A two-helix minibinder against a Bacillus FixH family protein

A methionine stands out on the helical edge of the binding site on this FixH family protein from Bacillus, offering a flexible, nonpolar side chain for a partner to lean on. Beside it, isoleucine and leucine side chains extend a hydrophobic patch toward several strands and a charged loop. The binder is a 67-residue miniprotein that lays two helices across this surface.

Target sequence, possibly one domain of the protein: MRKTTLYLTIVFVLFLSACSLNEDVAKRYKQELPLRVEVMIPERFSEGKPESIDAVLTQNGERVVNPSFVHFEIWKQDGSVRYPMEEAEDIGDGTYRITKDFEQDGLYFVKVHASSAGSTIIPTTQFVVGGLSASDIEYLEKGMKAETPTKETHH

Starting binder sequence: SPSEAEYRAMISGANSIGKGLFKMLKAVKNSGAKDKELIQIIKDLIKFWVDIVRRLLFRLNKHIQNQ

A model of the two together, with the target as the first chain:
Amino acid sequence: MRKTTLYLTIVFVLFLSACSLNEDVAKRYKQELPLRVEVMIPERFSEGKPESIDAVLTQNGERVVNPSFVHFEIWKQDGSVRYPMEEAEDIGDGTYRITKDFEQDGLYFVKVHASSAGSTIIPTTQFVVGGLSASDIEYLEKGMKAETPTKETHH
Amino acid sequence: SPSEAEYRAMISGANSIGKGLFKMLKAVKNSGAKDKELIQIIKDLIKFWVDIVRRLLFRLNKHIQNQ
Repeated sequence: MRKTTLYLTIVFVLFLSACSLNEDVAKRYKQELPLRVEVMIPERFSEGKPESIDAVLTQNGERVVNPSFVHFEIWKQDGSVRYPMEEAEDIGDGTYRITKDFEQDGLYFVKVHASSAGSTIIPTTQFVVGGLSASDIEYLEKGMKAETPTKETHH
Repeated sequence: SPSEAEYRAMISGANSIGKGLFKMLKAVKNSGAKDKELIQIIKDLIKFWVDIVRRLLFRLNKHIQNQ
């Protein structure tokens, strides 16, 4: 009760201080209506079958059913495969899907361009199809960067 | 749970193992010895290593999205 109660009280006060830090983040969130995108990728891809990647859009705590756009761009790390930007299929309840037949193994990136009610978000996610090459290993060892393919020219 | 930096370090470390496995496979194939059992063991280790990297990437992606 004596010293133990004092330590428990100090720990409890420290937890309350941590909640105070989160208050500023929550206040900013309430003043902004950020578009959120959850990119859902299968943990394991089935070889020789079409695979789907889903984007789940929420804004202001609700599913977004009328976005301005939802585009997917997918490319292989070594530059050998590129799926250019494509409008996603609306599969209902704020979920937007792209389906691709991944014929080549390796490290891939998917970039989702999503826009709703004046907000735009562009998350990039990495995923593995089948095995990894020596080039993929070198890339992952040196650090993981989600980069836009440089083969596309807009000059 | 691990931080983003800790996940990236785990993936980098796992990839050093992968480099060793690919070098070993190349060496066994180039030796002229037709040790099919050893080649298959190394291929199975590579499959297991890829599974580890894939799981770490999946968890890293989830960690980033939850921030």

Every structure described here, and every gain, loss or absence of change in binding, is computed rather than measured.

At the start, the binder's first helix faces the target's I137, L140, E141 and M144. Its second helix runs from the target's G131 and L132, past E43 and R44, to the strands bearing V39 and Q126. Each design is made from the best one so far, called the incumbent, and is compared with it.

The first design makes V53L in the second helix, where the valine packs against the target's L132. It is predicted to bind much more weakly. No reliable bound arrangement emerges, so the leucine's contacts are unknown. Leucine is longer and branches farther from the backbone, and the interface in this form may be unable to absorb that change of shape.

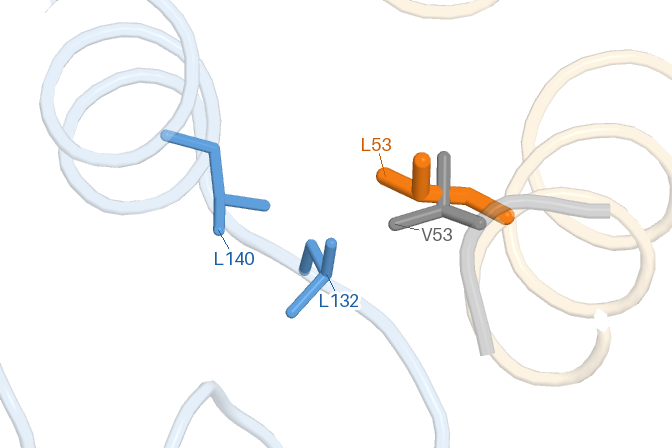
V53L beside the target's L132 and L140, with the old side chain in gray, the new one in orange and target residues in blue. Throughout, dashed lines are the polar contacts of just the one model drawn; some don't hold up in repeat predictions, and the text doesn't count them.

I11G removes a first-helix side chain that rests on the target's M144. This design is expected to be a far weaker binder, and it cannot be placed on the target with confidence. Glycine offers the methionine no side chain and also tends to loosen a helix, so either effect could be responsible.

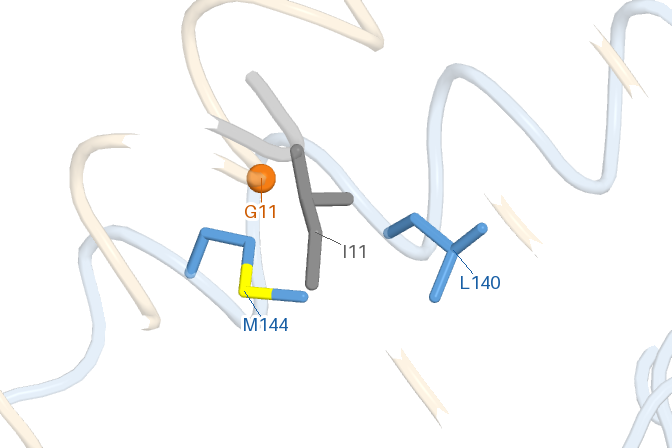
I11G with the target's L140 and M144.

One turn earlier, the binder's R8 also lies against M144, and R8M exchanges it for an uncharged chain. The result is a poorer predicted binder, again without a dependable pose. Methionine would seem a natural partner for another methionine, so the loss suggests that the arginine's charged end contributes something beyond packing.

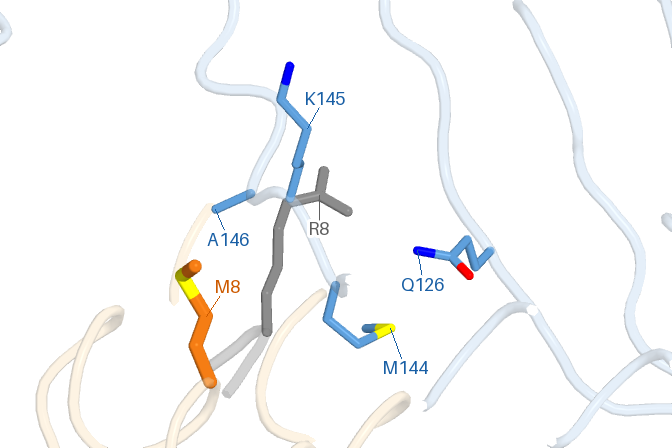
R8M with the target's Q126, M144, K145 and A146.

I11T+F22Q+F58Y alters binder residues that contact the target's M144, I137 and E43, respectively. The design is predicted to bind much more weakly, and its position on the target is uncertain. Each substitution adds polarity to a nonpolar side chain, which plausibly makes burial less favorable, but their separate effects cannot be distinguished.

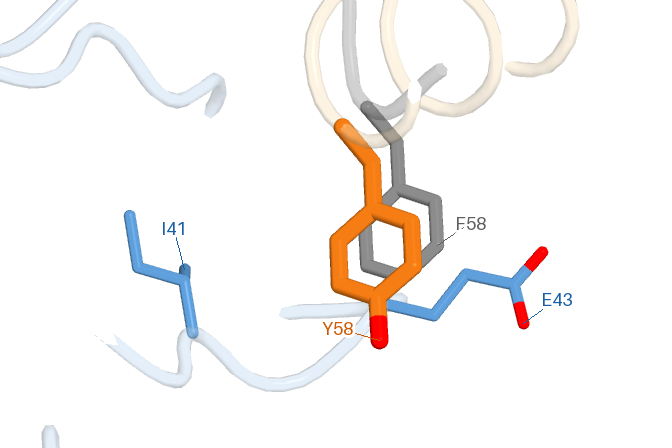
F58Y with the target's I41 and E43.

S16R replaces a first-helix serine that hydrogen bonds to the target's E141. Predicted binding is essentially unchanged, and the incumbent stays. The arginine only grazes E141 and forms no salt bridge. The serine's hydrogen bond therefore appears dispensable, perhaps because the binder's K19 already pairs with that glutamate.

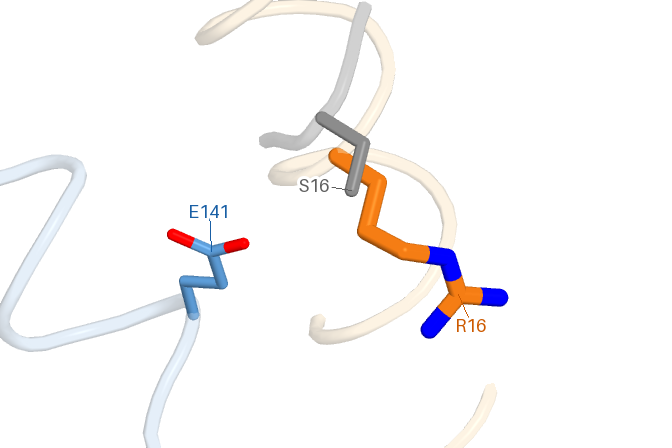
S16R with the target's E141.

Near the end of the second helix, Q65 packs on the target's V39 and hydrogen bonds to its backbone. With Q65L, the design is expected to be a much weaker binder, and no convincing complex is obtained. Leucine has a similar size but no amide, so it probably leaves the strand's backbone without a polar partner.

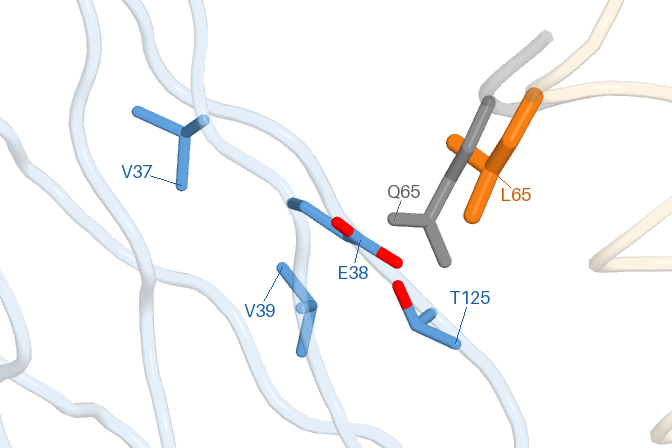
Q65L, laid onto the earlier design's pose, with the target's V37, E38, V39 and T125.

V53I+R54V+K62Y changes three second-helix positions. V53 touches the target's L132, R54 packs on R44 and V128 while hydrogen bonding to the backbone of E43, and K62 forms a salt bridge with E38. The combination is a far poorer predicted binder with no settled pose. It removes two charged side chains and enlarges a hydrophobic one, and no single substitution can be blamed.

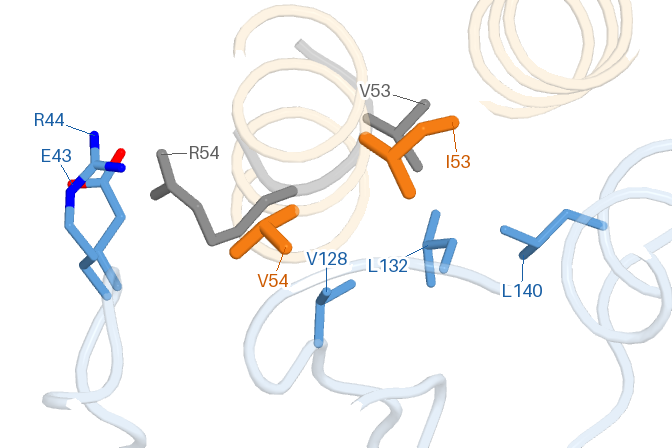
R54V and V53I, laid onto the earlier design's pose, with the target's E43, R44, V128, L132 and L140.

R54G alone removes the arginine that reaches the target's E43 backbone and V128 and sits close to the like charge of R44. This design is predicted to bind far more weakly, and its placement is unresolved. Any relief from repulsion seems to be outweighed by the loss of packing and hydrogen bonding, or by glycine's cost to the helix. The preceding design, with valine here, is consistent with a need for a long side chain.

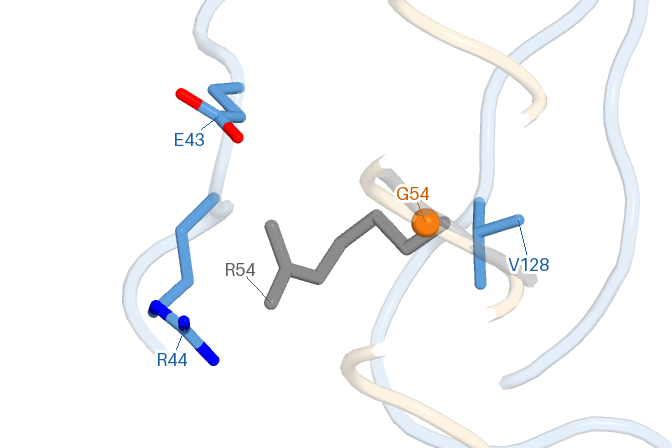
R54G, laid onto the earlier design's pose, with the target's E43, R44 and V128.

L60I changes a second-helix leucine that only brushes the target's M144. A much weaker binder is expected, and no trustworthy pose is found. So faint a contact does not explain the result. Isoleucine's branching next to the backbone may disturb the helix or its packing within the binder.

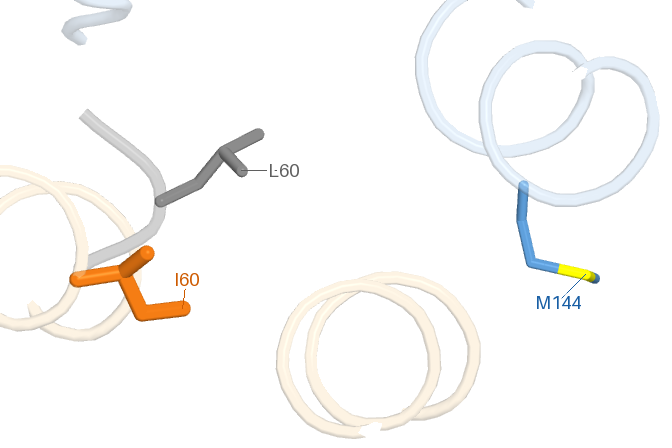
L60I with the target's M144.

R8K puts lysine in place of the arginine lying on the target's M144. It is predicted to bind about as tightly as the incumbent and is not adopted. The lysine keeps the M144 contact, although the binder's K19 no longer packs on I137. Taken with R8M, this suggests that position 8 suits a long, positively charged side chain, of which either kind will serve.

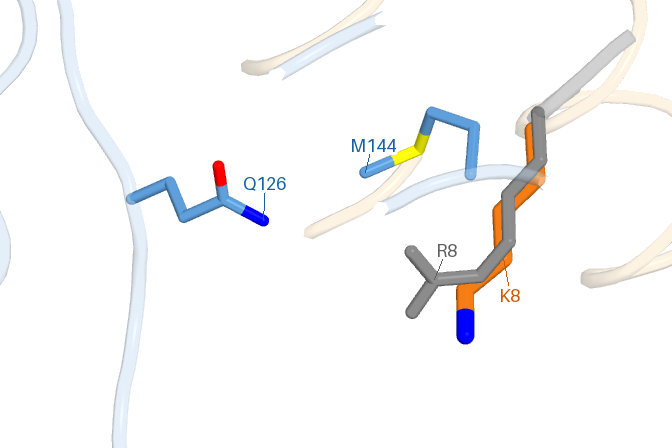
R8K with the target's Q126 and M144.

V50A trims a second-helix residue that packs against the target's G131. The design is predicted to bind more tightly and becomes the incumbent. Alanine still contacts G131, so the contacts themselves do not account for the gain. A small side chain may sit more easily against the loop backbone, and alanine also favors a helix more than valine does.

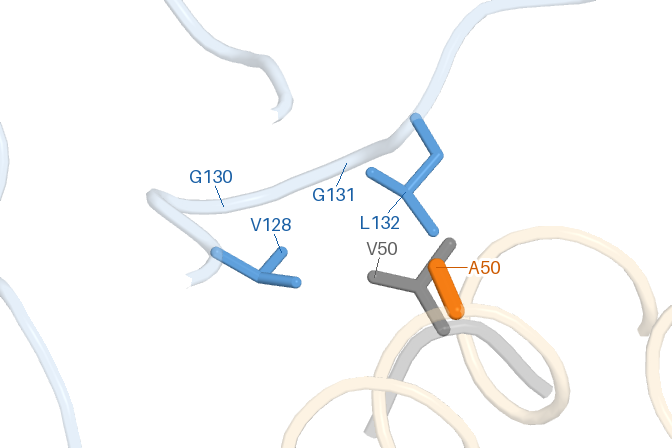
V50A with the target's V128, G130, G131 and L132.

N15L replaces a first-helix asparagine that, in the new incumbent, packs on the target's I137. This design is expected to be a much stronger binder, and the substitution is carried forward with V50A. The leucine contacts I137, L140 and E141. Elsewhere, the binder's R8 gains a hydrogen bond to the backbone of G143 and L60 packs on M144, while A50 loses contact with G131. The likely explanation is that leucine fits this hydrophobic patch without the cost of burying an amide, and allows its neighbors to settle.

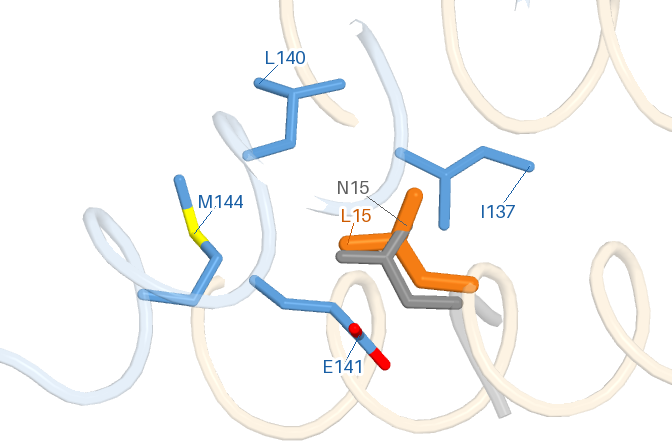
N15L with the target's I137, L140, E141 and M144.

A14K+G18L+A33K changes two first-helix positions and one in the binder's loop, none of which has a persistent contact with the target. The result is a better predicted binder, and all three substitutions pass into the incumbent. L18 now packs on the target's I137, the lysines make no lasting contact, and the binder's W49 loses its contacts with L132 and I137. Replacing a helical glycine with a leucine that reaches the hydrophobic patch is an attractive explanation, but G18L is not tested alone, and the lysines may contribute through charge or stability.

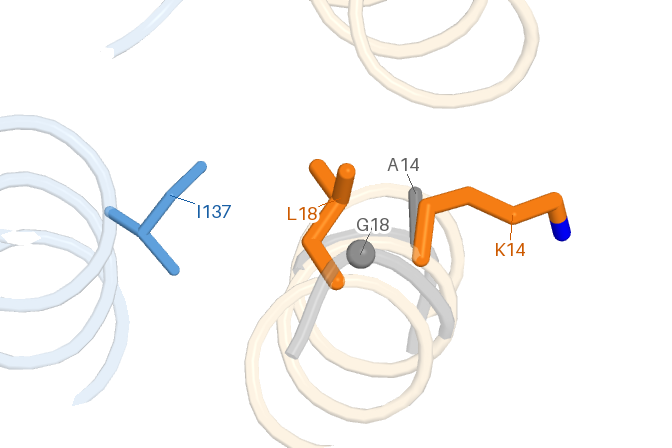
G18L and A14K with the target's I137.

V53L is now made in this incumbent, where the valine still packs on the target's L132. Predicted binding is about the same, and the valine is retained. The leucine keeps the L132 contact, but the binder's R8 loses its hydrogen bond to G143, R54 its packing on R44, and L57 its packing on Q126. The contrast with the first design shows that a substitution's predicted effect depends on its background. The revised interface may have enough room or support to tolerate leucine, without gaining from it.

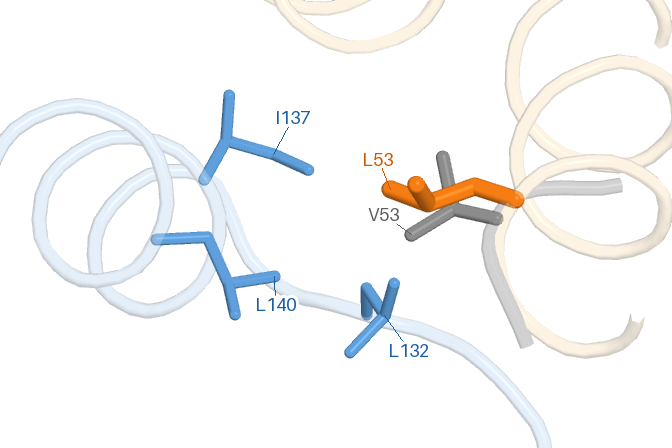
V53L with the target's L132, I137 and L140.

F22V shrinks a first-helix side chain that covers the target's S133, A134 and I137. The design is neither a better nor a poorer predicted binder, and the incumbent stands. Valine makes only glancing contact with A134 and I137, and the binder's R8 loses a salt bridge to E147. The aromatic ring seems dispensable here, possibly because the binder's L15 and L18 already cover I137.

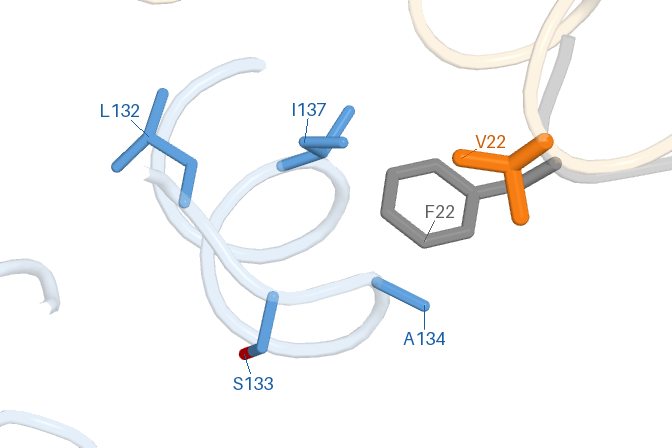
F22V with the target's L132, S133, A134 and I137.

P2F changes a residue in the binder's N-terminal loop that has no regular contact with the target. It is expected to bind about as strongly as the incumbent and is set aside. The phenylalanine likewise stays clear of the target. The binder's Q67 gains a backbone hydrogen bond to R36 and R8 loses its salt bridge to E147, but a nonpolar group with nothing to pack against presumably adds little.

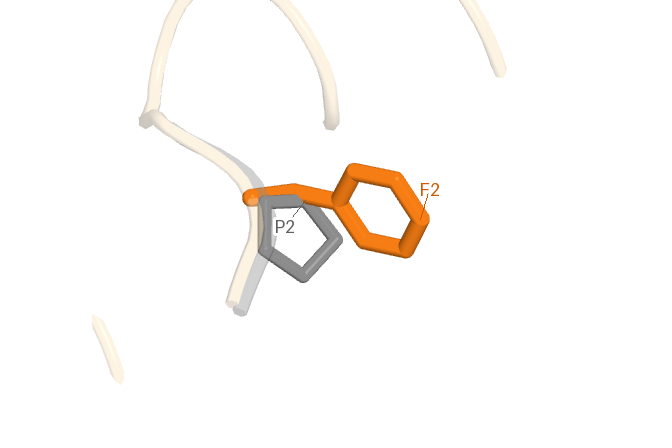
P2F, with no target residue close enough to be drawn.

R55N removes a second-helix positive charge that lies near the target's R44. Predicted binding holds level, so the arginine remains. The asparagine just reaches E43, the binder's R59 gains a salt bridge with that glutamate, and Q65 loses a backbone hydrogen bond to R36. These changes may cancel, or the repulsion may have been weak to begin with.

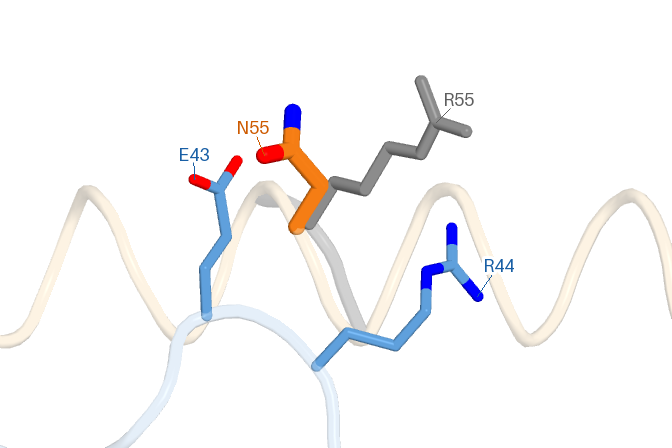
R55N with the target's E43 and R44.

The best design overall carries A14K+N15L+G18L+A33K+V50A. It is predicted to bind much more tightly than the starting binder, and its interface is modelled with confidence.

Its sequence is: SPSEAEYRAMISGKLSILKGLFKMLKAVKNSGKKDKELIQIIKDLIKFWADIVRRLLFRLNKHIQNQ

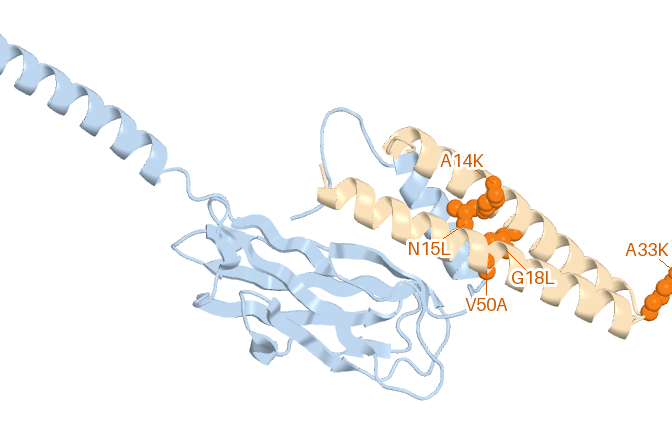
The whole final complex, with the target in pale blue, the binder in pale orange and the side chains that differ from the start as orange spheres.

The predictions favor a binder that covers the target's I137, L140 and M144 with nonpolar side chains from its first helix. Leucine at position 15 has the clearest support, alongside isoleucine at 11 and, less certainly, leucine at 18. Position 8 appears to need a long, positively charged residue beside M144, and in the best design its arginine also reaches G143 and E147. On the second helix, the predictions favor alanine at 50 and valine at 53 against the target's L132, arginine at 54 for the E43 backbone and V128, glutamine at 65 for the V39 backbone, and leucine over isoleucine at 60. The binder's K19 and D51 pair with E141 and R44, and its L57 and N61 meet the strand around Q126, although none of these is tested by substitution.

The changes to avoid, by these predictions, are glycine at 11 or 54, loss of the charge at 8, loss of the amide at 65, and making several nonpolar contact residues polar together. Extra bulk at 53 is at best tolerated. Positions 2, 16, 22 and 55 each accept the single substitution made there with no clear change in predicted binding, so a visible contact is not in itself evidence that a residue carries the interface.